A tryptophan on a helix of the bacterial ribonuclease VapC lay at the heart of the site studied here, with small or aliphatic side chains around it and charged ones toward the edges. An 83-residue minibinder was edited against this target, one candidate at a time, each made from and compared with the best design so far, called the working design. All structures and binding outcomes came from computation, and none was measured.

Target sequence: MGALILPRSGPVYADASVFIYSVEKHLQFGPVLRPLWQAAAVGNITVVTSELTVLETLVGPIRANNRDLVEDYERLFHLPSIETVPISLTELREAARLRAMIPTLRTPDAIHAATAQVLGCRMFLTNDAGFRRVASLPVTVLKDL

Starting binder sequence: SRKRYEGATPAQRRRYANEDLLNLVAFLNRVHPPEEALPIVQEILEQTKASGVEFKEDLIAILRFHIAKLREAVREIRKARGE

In the starting model, the binder's first helix laid Phe27 against target Trp37, Leu76 and Leu79, and Leu24 and Leu28 against target Ala41, while its Arg30 paired with target Asp72. Binder His32, in the following loop, met target Arg34, and the second helix ran past target Gln38, Ala41 and Val42. Edits always refer to binder positions.

With R4K in place, the binder was predicted to bind the target about as before. Position 4, in the N-terminal loop, made no lasting contact as either arginine or lysine, so exchanging one positive side chain for another presumably mattered little. The starting sequence remained the working design.

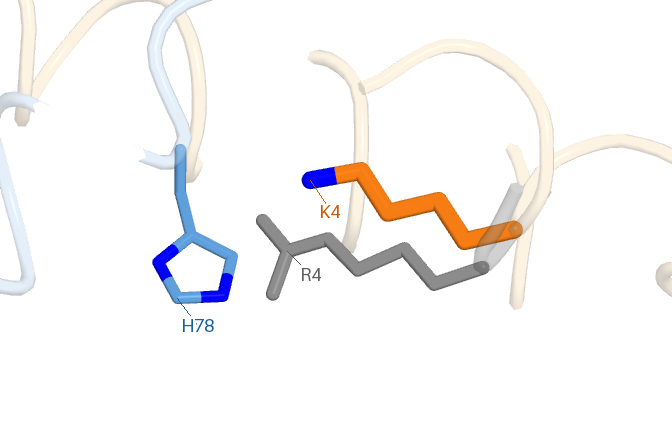
The R4K edit near target His78, with the old side chain in gray, the new one in orange and target residues in blue. Here and below, any dashes link polar atoms that lie close in one sampled model; the description keeps to bonds found in a majority of the models.

Versus the working design, the candidate carrying D20P, F27P and R30E was probably a far weaker binder. It could not be placed reliably on the target. Asp20 had only grazed the surface, but Phe27 had covered the hydrophobic patch at target Trp37, and Arg30 had formed a salt bridge with target Asp72. Prolines tend to break helices, and glutamate could repel that aspartate, although the damage could not be apportioned among the edits.

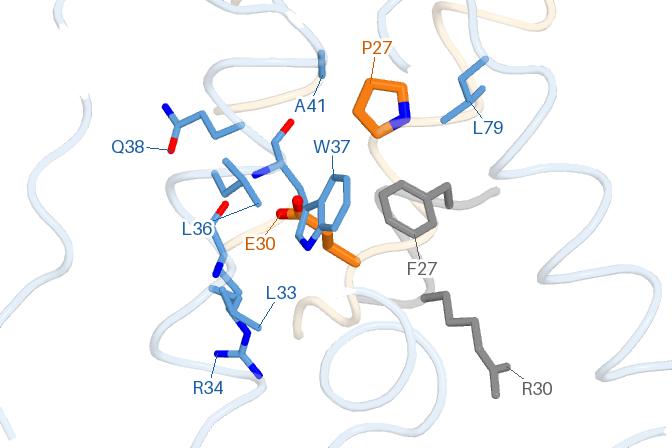
R30E and F27P overlaid on the earlier pose, with target Arg34, Trp37, Ala41 and Leu79.

Relative to the working design, L28Y was predicted to bind far worse. Leu28, on the first helix, had rested against target Ala41, and the tyrosine variant yielded no dependable model of the complex. An alanine lets a neighboring helix approach closely, so there may have been too little room for a rigid aromatic ring.

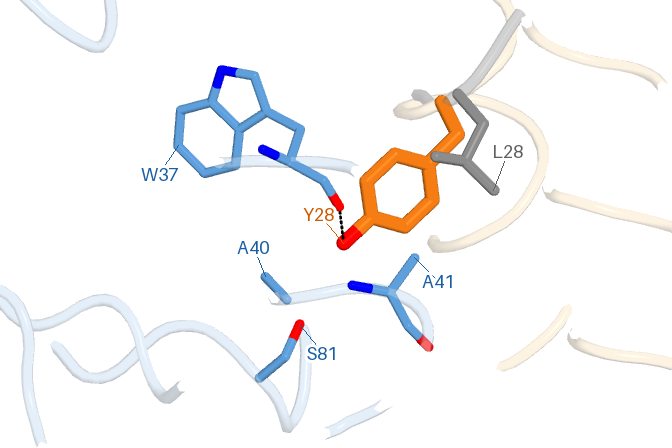
L28Y beside target Trp37, Ala40, Ala41 and Ser81.

Put simply, R30Q was expected to leave the binder sticking to the target much as before, and it was not kept. Arg30 had lain against target Val23 and Asp72, hydrogen bonding to the backbone of the former and pairing with the charge of the latter. Glutamine retained the bond to Val23, replaced the salt bridge with a hydrogen bond, and added a backbone-mediated bond with target Lys25. A neutral donor could apparently stand in for the charge.

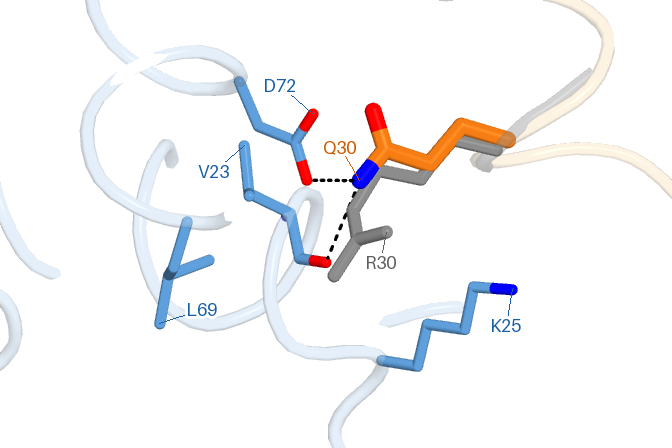
R30Q with target Val23, Lys25, Leu69 and Asp72.

Setting V31H, I40K and Q47M together against the working design gave a large predicted advantage to the working design. No convincing bound arrangement emerged. Val31, at the end of the first helix, had nestled against target Ser22 and Trp37, while Ile40 and Gln47 on the second helix had met target Gln38 and Val42, respectively. Putting polar groups in place of the valine and isoleucine may have spoiled close packing, but no edit was tested alone.

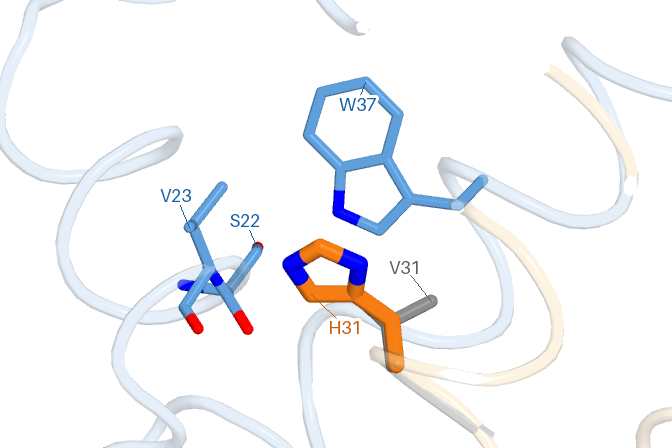
V31H overlaid on the earlier pose, with target Ser22, Val23 and Trp37.

The R30K candidate's affinity probably stayed level with that of the working design, which was retained. Lysine preserved the packing on target Val23 and Asp72 and the salt bridge, but lost the hydrogen bond to the Val23 backbone. Taken with the glutamine result, this suggested that neither the charge nor that bond was indispensable when a long polar side chain still engaged Asp72.

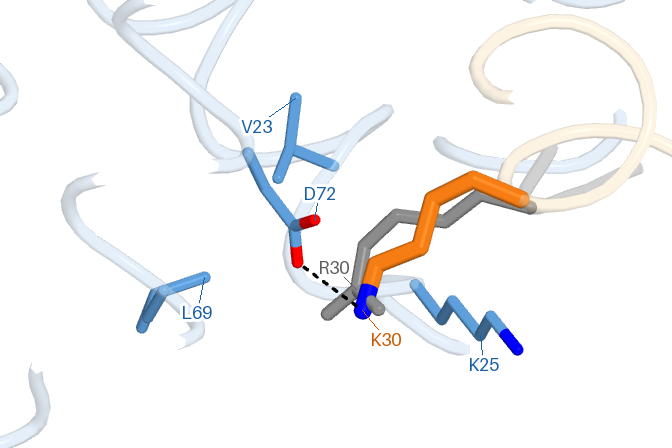
R30K with target Val23, Lys25, Leu69 and Asp72.

Once H32F was introduced, the binder was predicted to bind more tightly. His32, in the loop after the first helix, had leaned on target Arg34 and hydrogen bonded to its backbone. Phenylalanine gave up that bond but packed against Arg34, Trp37 and Gln38, and the wider nonpolar contact plausibly outweighed the loss. Elsewhere, binder Gln47 ceased packing on target Val42. This candidate became the working design.

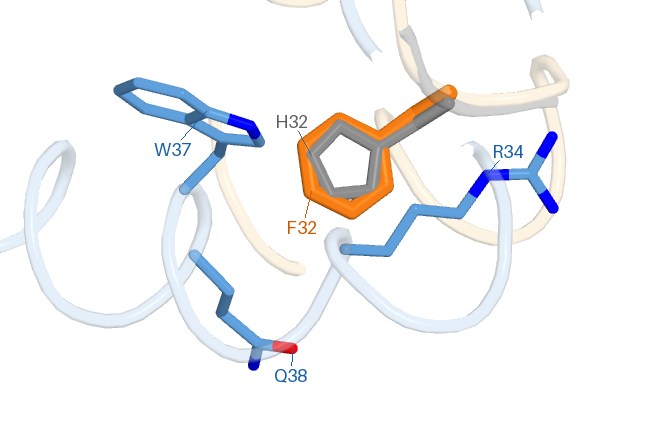
H32F against target Arg34, Trp37 and Gln38.

Compared with the new working design, F32W was probably a much weaker binder. Tryptophan reached the same target residues as phenylalanine, but binder Val31 lost its contact with target Ser22, and binder Pro33 its contact with target Arg34. Although binder Asp20 gained packing on target Pro80, the larger ring seemed to have nudged the loop and helix end out of position.

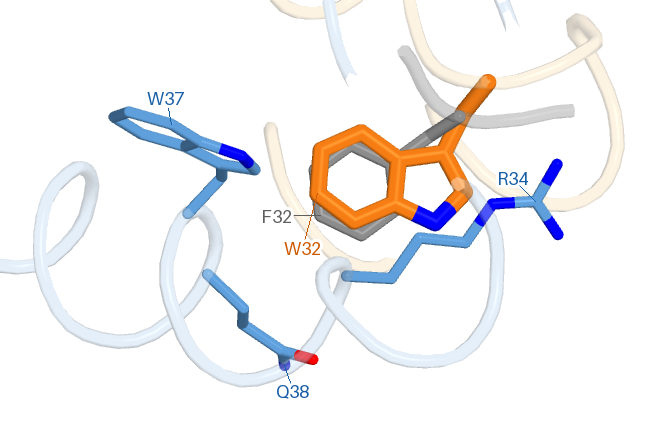
F32W against target Arg34, Trp37 and Gln38.

N23Q, R30V and F32D, applied together, were computed to bind far worse than the working design. The position of this binder on the target was left uncertain. Asn23, on the first helix, had touched target Arg75. Valine at 30 could offer target Asp72 no polar partner, and aspartate at 32 put a charge where a ring had met target Trp37. Either change could have been costly, and their effects were not separated.

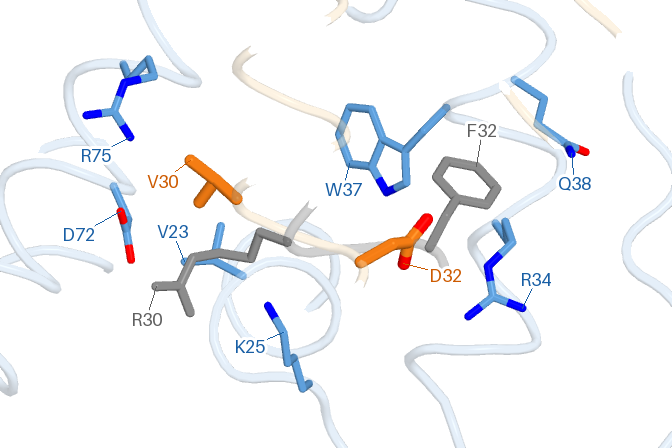
R30V and F32D with target Val23, Arg34, Trp37, Gln38 and Asp72.

In the prediction, R2T, N23D and Q47L left the binder holding the target about as firmly as before. Position 2, in the N-terminal loop, still only brushed target Pro80. Asp23 added a salt bridge with target Arg75, and Leu47 traded a hydrogen bond to the backbone of target Val42 for packing on that residue. Binder Ser1 also gained backbone hydrogen bonds to target Leu79 and Ile82, and binder Asp20 packed on Pro80. These added contacts brought no evident net benefit, and the edits were dropped.

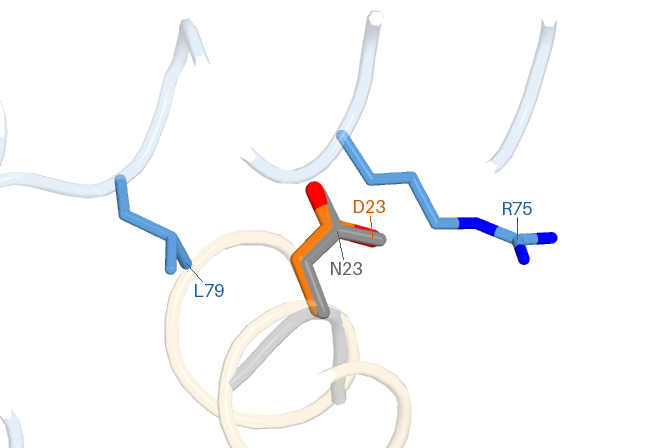
N23D beside target Arg75 and Leu79.

Between the candidate with D20S, F32H and I44V and the working design, the computed advantage lay heavily with the latter. Histidine at 32 recovered its bond to the backbone of target Arg34 but lost target Trp37 and Gln38, undoing the earlier gain. On the second helix, the shorter Val44 scarcely reached target Ala41, where isoleucine had packed, which may have deepened the loss. Position 20 stayed marginal as serine.

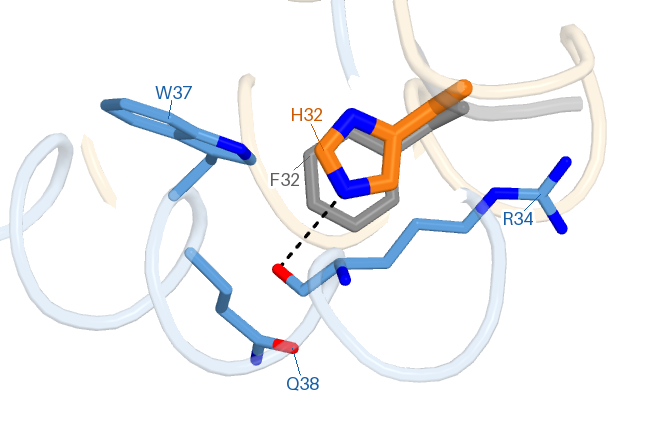
F32H with target Arg34, Trp37 and Gln38.

With R4K, F27W and K79A combined, affinity probably rose above that of the working design. Trp27 kept phenylalanine's contacts with target Trp37, Leu76 and Leu79 and extended to target Ser22 and Val23. Binder Asp20 gained packing on target Pro80, while binder Asn23 and Leu24 eased away from target Arg75 and Leu79, respectively, and binder Arg30 no longer sat near the like charge of target Lys25. Neither position 4 nor position 79, on the third helix, had a steady contact before or after. Fuller coverage by the indole was thus the likeliest explanation, though it was never isolated. All three edits entered the working design.

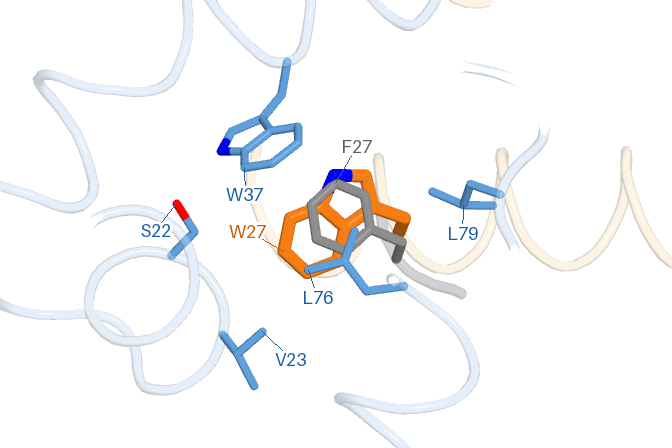
F27W against target Ser22, Val23, Trp37, Leu76 and Leu79.

Given L24D, the binder was predicted to bind more loosely. Leu24, on the first helix, had packed on target Ala41, whereas aspartate lost that contact and met target Pro80 instead. A short, charged side chain was presumably a poor match for this nonpolar stretch.

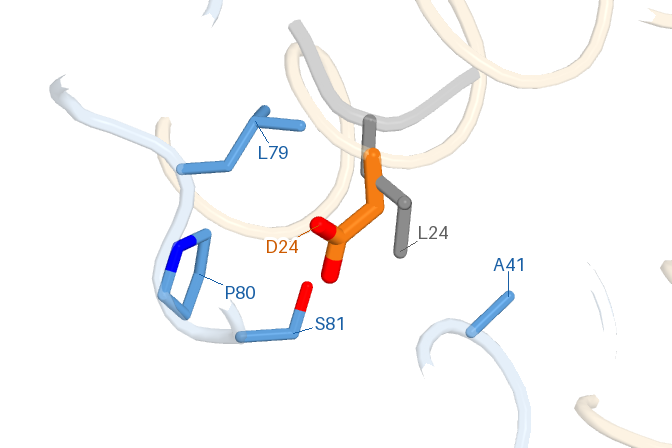
L24D near target Ala41, Leu79, Pro80 and Ser81.

Versus the working design, the candidate with D20H, L28S and E36W was expected to be much the weaker binder. Its complex could not be modelled with confidence. Asp20 had lain against target Pro80, Leu28 against target Ala41, and Glu36, on the second helix, just within reach of target Arg34. Serine probably left the Ala41 contact underfilled, but either of the bulkier replacements could also have interfered.

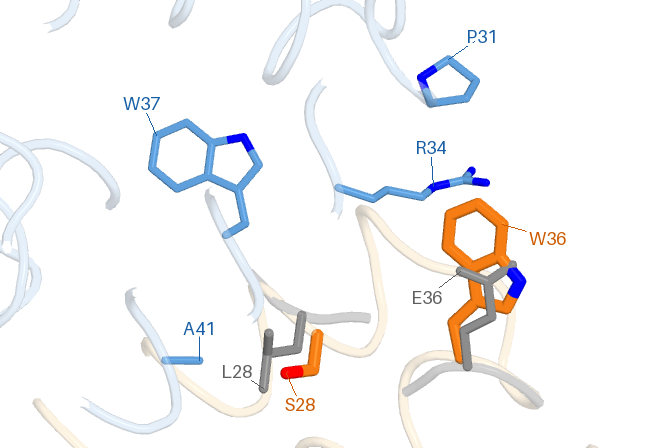
E36W and L28S overlaid on the earlier pose, with target Pro31, Arg34, Trp37 and Ala41.

Relative to the working design, F32G probably bound far worse. No trustworthy placement was found. Glycine removed the ring that had spanned target Arg34, Trp37 and Gln38, and may also have made the loop more flexible.

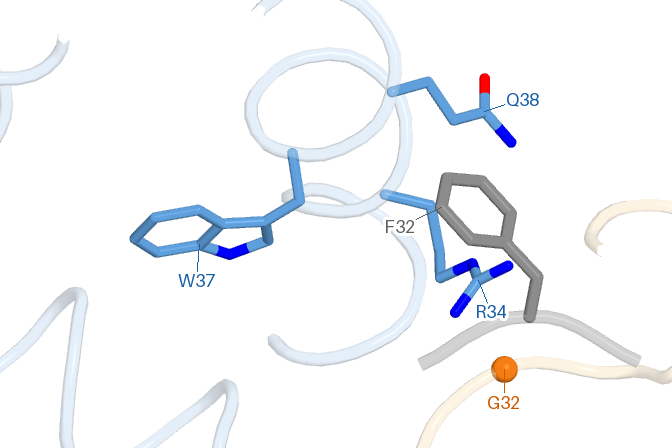
F32G with target Arg34, Trp37 and Gln38.

Together, N23Y, F32M and Q47I were predicted to make the binder stick much less tightly. Tyr23 packed on target Arg75, which asparagine had by then only skimmed, and Ile47 kept the packing on target Val42 but not the hydrogen bond. Met32 held on to target Arg34 alone, losing Trp37 and Gln38. That loss was a plausible but unproven cause, and new contacts from binder Arg2 to target Pro80 and binder Val31 to target Ser22 did not rescue the candidate.

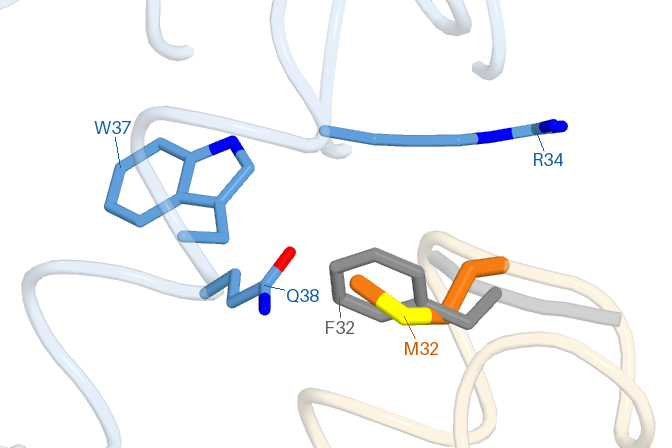
F32M with target Arg34, Trp37 and Gln38.

For F32Y against the working design, the prediction strongly favored the working design. Tyrosine added only a hydroxyl to the ring that had packed on target Arg34, Trp37 and Gln38, yet no credible complex was obtained. The contacts could not show why, although a snug site with no room for extra bulk would also fit the tryptophan result.

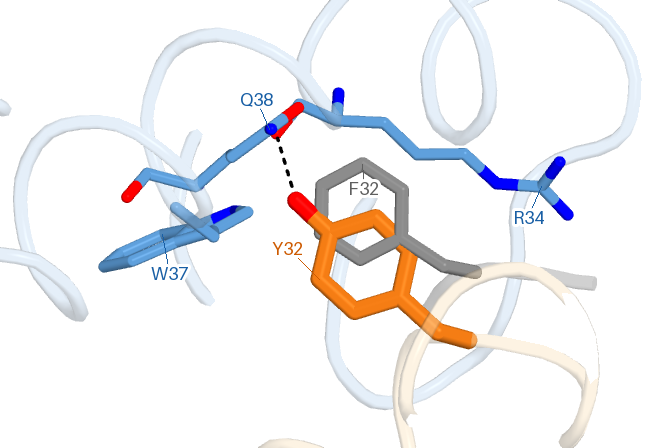
F32Y with target Arg34, Trp37 and Gln38.

The best design overall therefore carried H32F together with R4K, F27W and K79A. It had a confidently modelled interface and was predicted to bind far better than the starting design.

Final binder sequence: SRKKYEGATPAQRRRYANEDLLNLVAWLNRVFPPEEALPIVQEILEQTKASGVEFKEDLIAILRFHIAKLREAVREIRAARGE

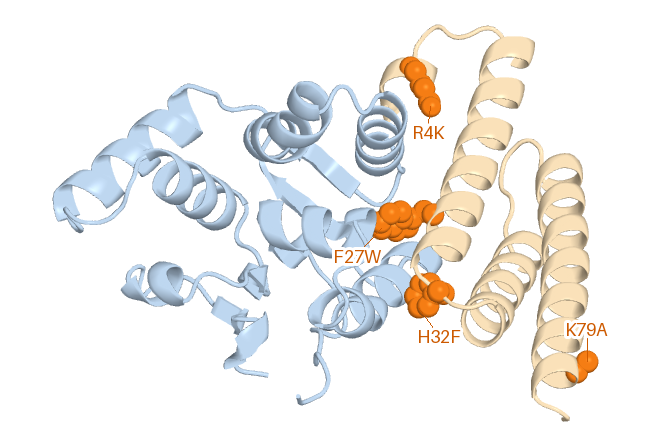
The final complex, with the target in pale blue, the binder in pale orange and side chains that differ from the start as orange spheres.

The predictions favored a binder that surrounded target Trp37 with closely fitted nonpolar side chains: a large aromatic at 27, with tryptophan in the best design, valine at 31, and phenylalanine at 32. Position 32 appeared especially exacting, since histidine did less well and glycine, tyrosine and tryptophan each brought a large predicted loss. Around target Ala41, the models favored leucines at 24 and 28, and isoleucine at 44, the last on evidence from combined edits only. Aspartate at 24 and tyrosine at 28 were substitutions to avoid.

The edge of the site seemed more forgiving. Position 30 accepted arginine, lysine or glutamine, each a long polar partner for target Asp72. Ile40, Glu43 and Gln47 completed the interface along target Gln38 and Val42, but their requirements were not tested singly. Extra peripheral contacts, including a salt bridge to target Arg75, came with no predicted gain, and helix prolines or an acid facing Asp72 appeared only in a candidate that fared very poorly. Above all, the predictions favored side chains of the right size and shape in the hydrophobic center.